Side-chain variants of a minibinder against S-adenosylmethionine decarboxylase proenzyme

The site on this euryarchaeal S-adenosylmethionine decarboxylase proenzyme poses a problem of mixed chemistry. Its strands and loops place valines and aromatic rings, which favor burial, beside histidines, serines and charged groups, which need polar partners once water is displaced. A 63-residue helical minibinder has to accommodate both.

Target sequence: MVQVVVNDPIGMHVVLDLYECDPQILDDMEKVEEVLTKAAEVANATIIDKRFHKFSPQGVSGVVVVSESHIAIHTWPEHGYAAVDVYTCGDHTMPLKASEYIIKELKCKRPSIVKLDRGLLFKE

Starting binder sequence: QDEPKEFLEELKELMEKAKKYIKNPIAAKGFITFMFDDFIFQLKYYGYPETAKEAEEAMKKLL

The predicted pose of the binder on its target:
Amino acid sequence: MVQVVVNDPIGMHVVLDLYECDPQILDDMEKVEEVLTKAAEVANATIIDKRFHKFSPQGVSGVVVVSESHIAIHTWPEHGYAAVDVYTCGDHTMPLKASEYIIKELKCKRPSIVKLDRGLLFKE
Amino acid sequence: QDEPKEFLEELKELMEKAKKYIKNPIAAKGFITFMFDDFIFQLKYYGYPETAKEAEEAMKKLL
Repeated sequence: MVQVVVNDPIGMHVVLDLYECDPQILDDMEKVEEVLTKAAEVANATIIDKRFHKFSPQGVSGVVVVSESHIAIHTWPEHGYAAVDVYTCGDHTMPLKASEYIIKELKCKRPSIVKLDRGLLFKE
Repeated sequence: QDEPKEFLEELKELMEKAKKYIKNPIAAKGFITFMFDDFIFQLKYYGYPETAKEAEEAMKKLL
């Protein structure tokens, strides 16, 4: 393994396991889309495209594509659980602020957060 | 008619667009991996195992 220089990663990937969210919000595809759309704005990211799907009997899967990557969500309202990932590149974006917004708007009582620095550059 | 199958087709198109738009290949692979892994789990959980199999194959081709 070469020595890894943790200097300027190409992006930040925030992975959220959100427990004890509001089940009614998690099953509301229009509200989930609104939350992720606003989260992209909070991150100072430019929205390119959005796709959302509502499962029967419940549950939402969706994504907002932004100029440098994405914000994605998958919900299980019957468990009060959402899997969310916020991935942005560039110093102008604020993925941690978008993550805070999502946690608040889903009324999550027990967030689990992992931050991944992506694309670490190798140095001789 | 498999309603999640239509969404799978939308996701496949979106991922091809994302690969062209997202210049960094690590970011693109991360997007594909995280989106499809959770979607596949939802498909199996909500009773769409055939669409889940299709999604697994689609992810392999995208990566």

All structures and binding outcomes here are predictions, with no experimental measurements behind them. Each round mutates the current lead, initially the starting binder, and is judged against it.

1. Phe39 to Asn, in the binder's second helix, is predicted to impair binding and is not kept. Phe39 rests against target Phe55, and a small polar amide probably cannot replace that aromatic contact. The variant cannot be placed reliably, so its own contacts are unknown.

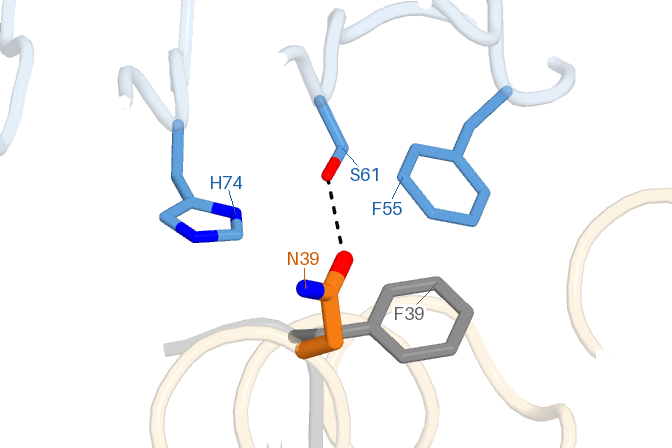
Phe39 to Asn, with the old side chain in gray, the new one in orange, and target Phe55, Ser61 and His74 in blue. Only one of the repeated predictions is pictured each time, with dashes for its possible hydrogen bonds; the discussion ignores those that don't recur across predictions.

2. Phe7 to Gly together with Ile26 to Met gives a large predicted loss, and both are dropped. In the lead, Phe7 on the first helix covers target Arg51, Phe52, His53 and Ser61, while Ile26 on the second meets target Ile10. Glycine could empty that patch and loosen the helix, but the variant has no dependable model and neither mutation is tested alone.

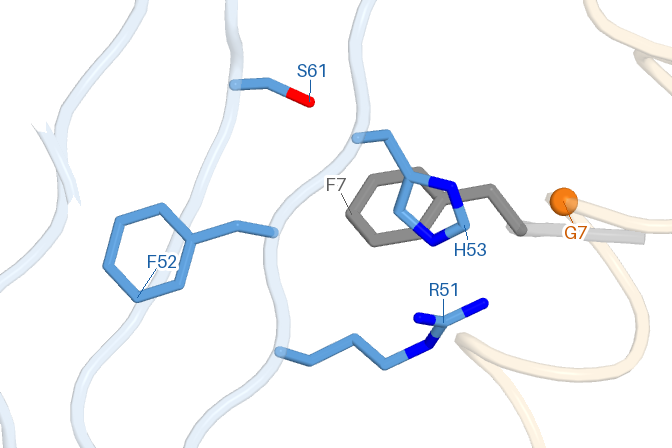
Phe7 to Gly, with target Arg51, Phe52, His53 and Ser61.

3. With Phe31 to Leu, in the second helix, predicted binding is greatly improved, and the variant becomes the current lead. Phenylalanine contacts target Val63, Val65 and His70; leucine retains only His70 in this model, while binder Met35 gains contact with target Gly62. The smaller hydrophobic side chain may let the helix settle more comfortably against the sheet.

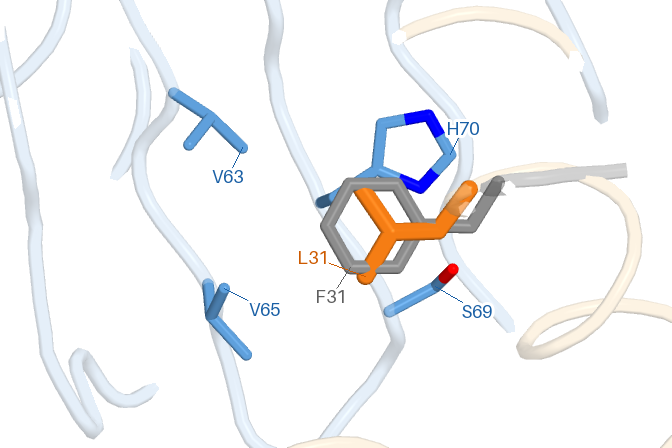
Phe31 to Leu, with target Val63, Val65, Ser69 and His70.

4. Pro4 to Asn, early in the first helix, leaves predicted binding essentially unchanged and is not adopted. Proline lies against target His53, whereas asparagine hydrogen-bonds to it and touches target Phe55. Other contacts come and go, suggesting a roughly even trade.

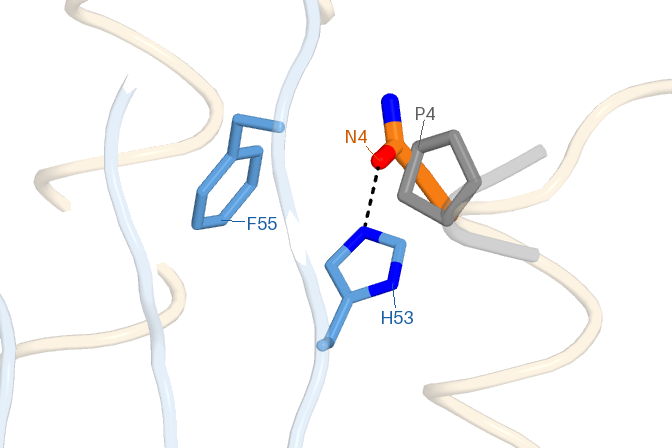
Pro4 to Asn, with target His53 and Phe55.

5. Ala27 to Ile, in the second helix, lowers predicted affinity, so alanine stays. Alanine touches target Tyr87, and isoleucine additionally reaches target Ile10, Ser69 and Cys89. These added contacts do not explain the loss, although a branched side chain may be too bulky here.

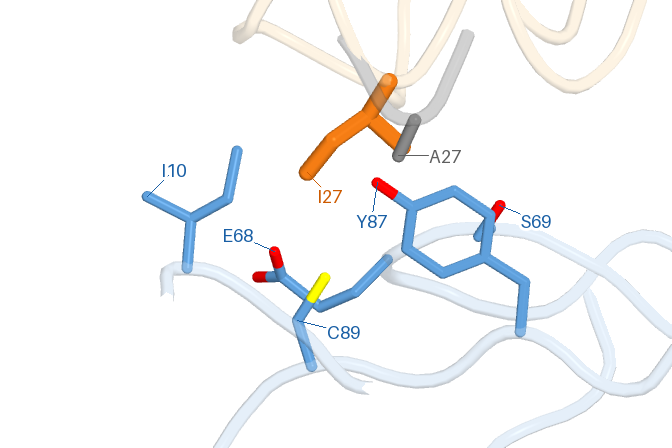
Ala27 to Ile, with target Ile10, Ser69, Tyr87 and Cys89.

6. Phe34 to Asp brings a predicted gain and is carried forward. The ring, midway along the second helix, contacts target His13, Val15 and Asp85. Aspartate gives up Val15 but hydrogen-bonds to target His13 and His70. Pairing with these histidines apparently outweighs the cost of a like charge near target Asp85.

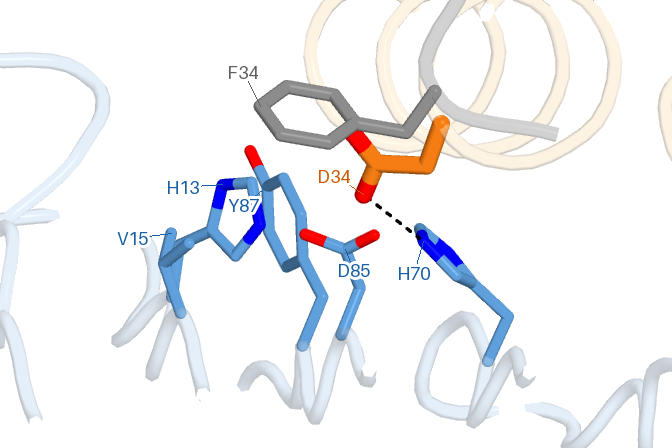
Phe34 to Asp, with target His13, Val15, His70 and Asp85.

7. The Leu43 to Ile variant is predicted to bind far worse and is set aside. Both isomers touch target Phe55, but binder Tyr45 and Tyr46 lose packing against target Glu78 and Gln58, respectively. Branching next to the backbone may shift this end of the second helix, though the contacts hardly account for so large an effect.

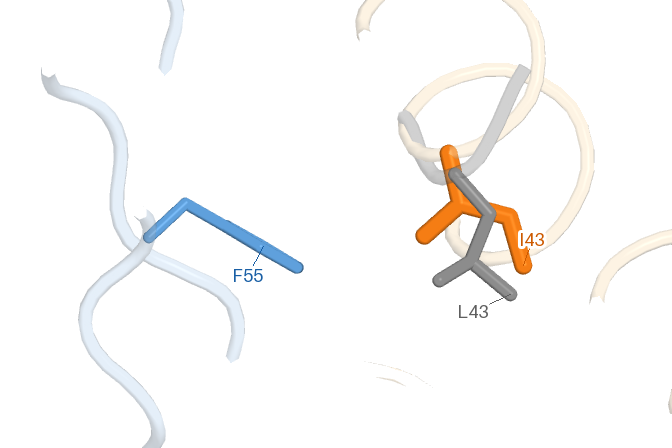
Leu43 to Ile, with target Phe55.

8. Gln42 to Tyr, also in the second helix, sharply reduces predicted binding and is rejected. Glutamine fits among target Phe55, His74 and Trp76, hydrogen-bonding to Ser61 and to the backbone of Val60 and Thr75. Tyrosine keeps only the Phe55 contact, probably because its ring cannot fit where the amide does.

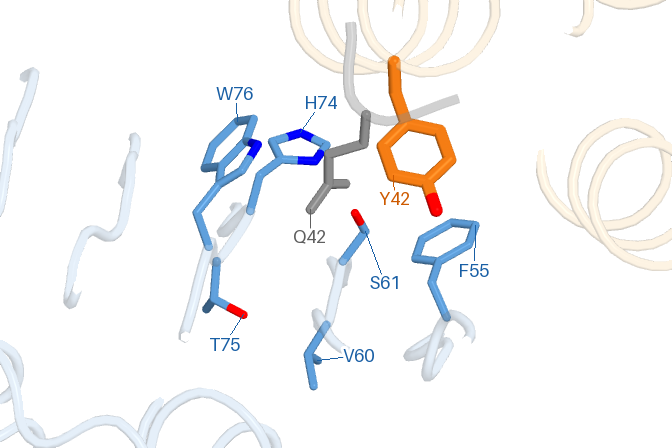
Gln42 to Tyr, with target Phe55, Val60, Ser61, His74, Thr75 and Trp76.

9. For Gln42 to Glu, predicted affinity is much lower, and glutamine remains. Glutamate preserves the packing and hydrogen-bonds to target Ser61 and His74, but loses the bonds to the target backbone. Although similar in shape, a carboxylate cannot donate hydrogen bonds and is costly to bury. Both substitutions thus suggest that this pocket needs the amide's chemistry as well as its size.

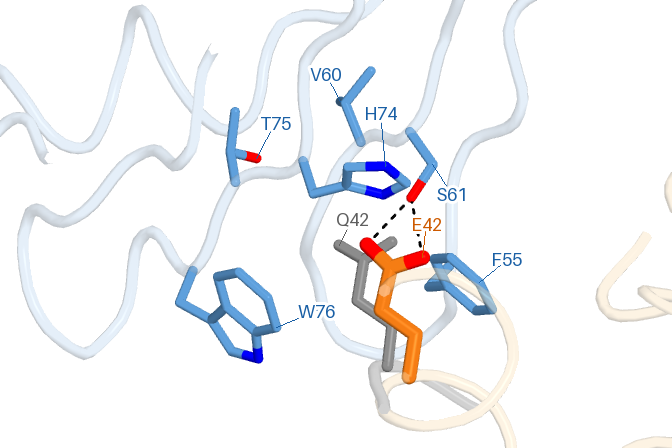
Gln42 to Glu, with target Phe55, Val60, Ser61, His74, Thr75 and Trp76.

10. Met35 to Glu causes a large predicted loss and is discarded. From the second helix, methionine stretches across target Ser61, Gly62, Val63 and His74. No trustworthy arrangement emerges for the variant, but burying a charge in place of this flexible nonpolar chain is a plausible penalty.

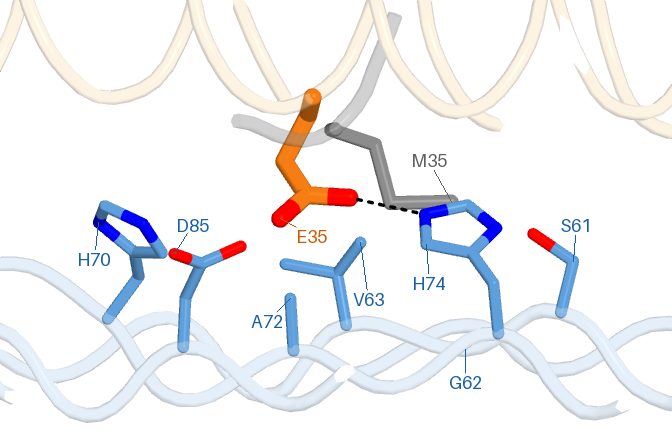
Met35 to Glu, with target Ser61, Gly62, Val63 and His74.

11. Asp38 to Gly is predicted to improve binding and joins the current lead. Aspartate contacts target His74 and sits near the like-charged target Asp85. Glycine only grazes His74, which gains a hydrogen bond to the backbone of binder Asp34. Less repulsion and a closer approach may together offset glycine's usual cost within a helix.

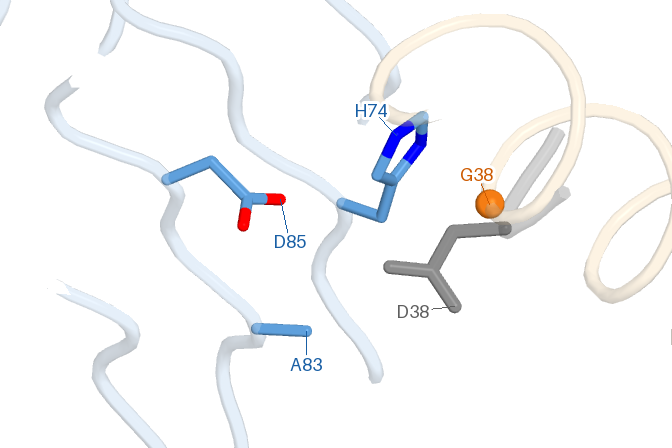
Asp38 to Gly, with target His74, Ala83 and Asp85.

12. After Tyr46 to Thr, predicted binding is greatly reduced, so the lead stands. At the end of the second helix, tyrosine spans target Phe55, Gly59, Trp76 and Glu78, hydrogen-bonding to Glu78 and the Gln58 backbone. Threonine reaches only Phe55 and seems too short to bridge this region.

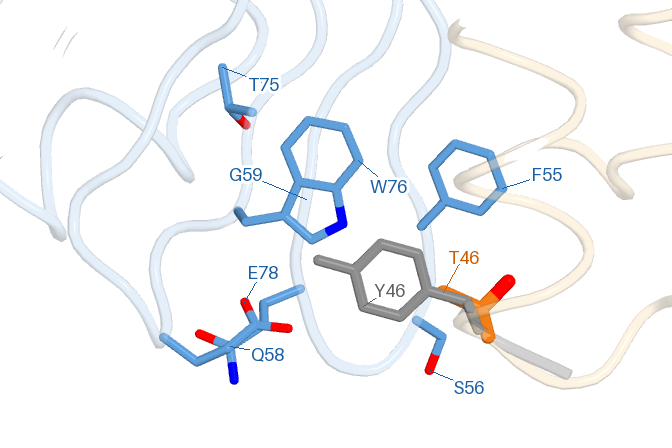
Tyr46 to Thr, with target Phe55, Gln58, Gly59, Trp76 and Glu78.

13. Tyr48 to Phe, in the loop after the second helix, makes little difference to predicted affinity and is not retained. Either ring leans on target Phe55, which suggests that the hydroxyl contributes little.

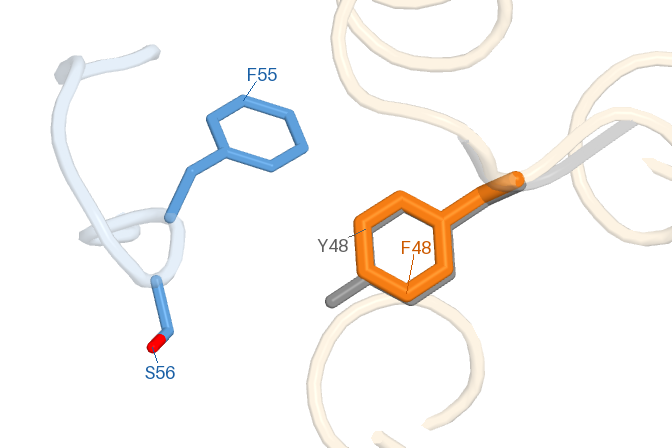
Tyr48 to Phe, with target Phe55 and Ser56.

14. The Phe7 to Ile variant is predicted to bind about as well as the current lead, which keeps phenylalanine. Isoleucine holds target His53 but gives up Arg51 and Phe52. The full aromatic footprint therefore appears dispensable, at least when a sizeable hydrophobic side chain remains.

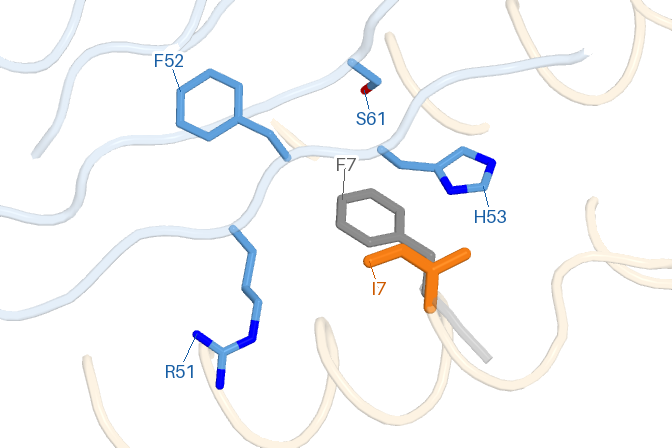
Phe7 to Ile, with target Arg51, Phe52, His53 and Ser61.

15. Ile22 to Val, in the loop between the first two helices, yields no clear predicted gain or loss and is left out. Both residues touch target Ser69. Binder Lys23 gains a backbone hydrogen bond with target Ser67 while binder Tyr46 loses its bond to target Gln58, changes that may cancel.

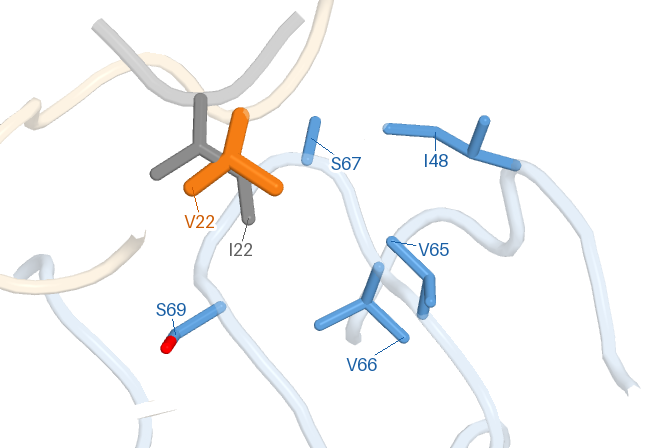
Ile22 to Val, with target Ile48, Ser67 and Ser69.

16. With Asp2 to Gln and Ala28 to Leu combined, predicted affinity is higher, and both are kept. Asp2, in the binder's N-terminal loop, has no persistent partner, whereas glutamine lies against target His53 and hydrogen-bonds to it. Position 28 makes no lasting target contact with either side chain, though it could influence the binder's fold. The two contributions cannot be separated.

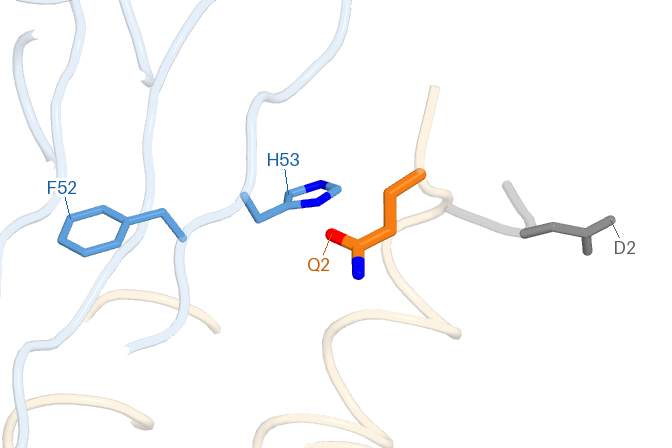
Asp2 to Gln, with the old binder laid onto the new pose beside target Phe52 and His53.

17. Ile26 to Phe leaves predicted binding about the same, and isoleucine stays. Isoleucine only brushes target Ile10, Tyr87 and Arg118; phenylalanine reaches target Phe122, and its backbone hydrogen-bonds to Tyr87. The contacts do not reveal why this brings no benefit.

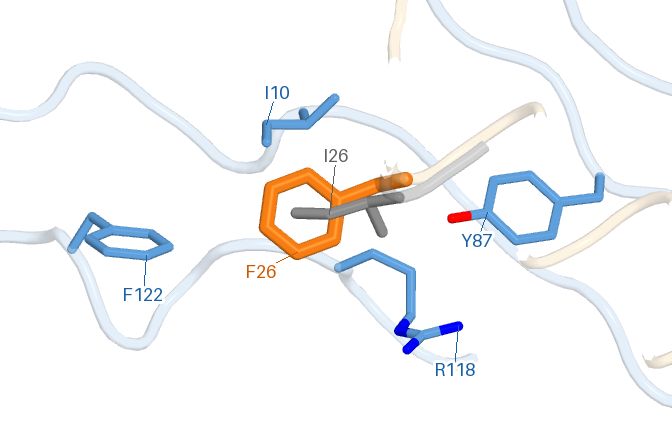
Ile26 to Phe, with target Ile10, Tyr87, Arg118 and Phe122.

The best design overall is the lead from round 16, which is predicted to bind far better than the start and has a confidently modelled interface. It carries Asp2 to Gln, Ala28 to Leu, Phe31 to Leu, Phe34 to Asp and Asp38 to Gly.

Final binder sequence: QQEPKEFLEELKELMEKAKKYIKNPIALKGLITDMFDGFIFQLKYYGYPETAKEAEEAMKKLL

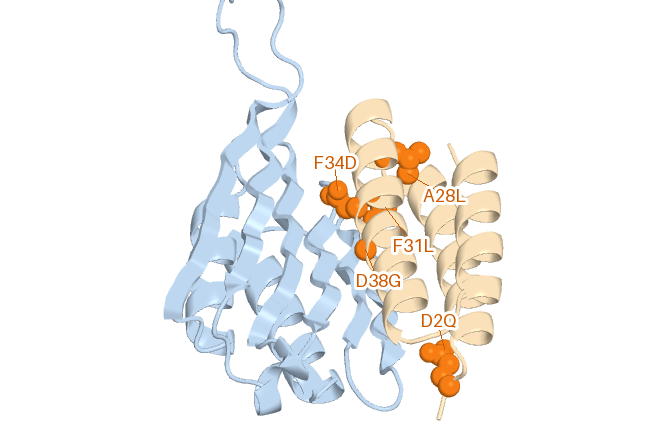
The whole final complex, with the target in pale blue, the binder in pale orange and side chains that differ from the start as orange spheres.

The predictions favor an interface carried by the binder's second helix. Nonpolar Met35 lies on the target sheet, Phe39 and Leu43 meet target Phe55, the Gln42 amide bonds to the target backbone, and the long aromatic Tyr46 reaches target Trp76 and Glu78. Earlier in that helix, smaller side chains are preferred: alanine over isoleucine at 27, leucine over phenylalanine at 31, aspartate facing the target histidines at 34, and glycine over aspartate at 38. Gln2 and Leu28 are favored as a pair, while binder positions 4, 7, 22, 26 and 48 tolerate the single substitutions tried. The predictions argue against acidic residues at 35, 38 or 42, tyrosine at 42, isoleucine at 43, and short polar replacements for the rings at 39 and 46.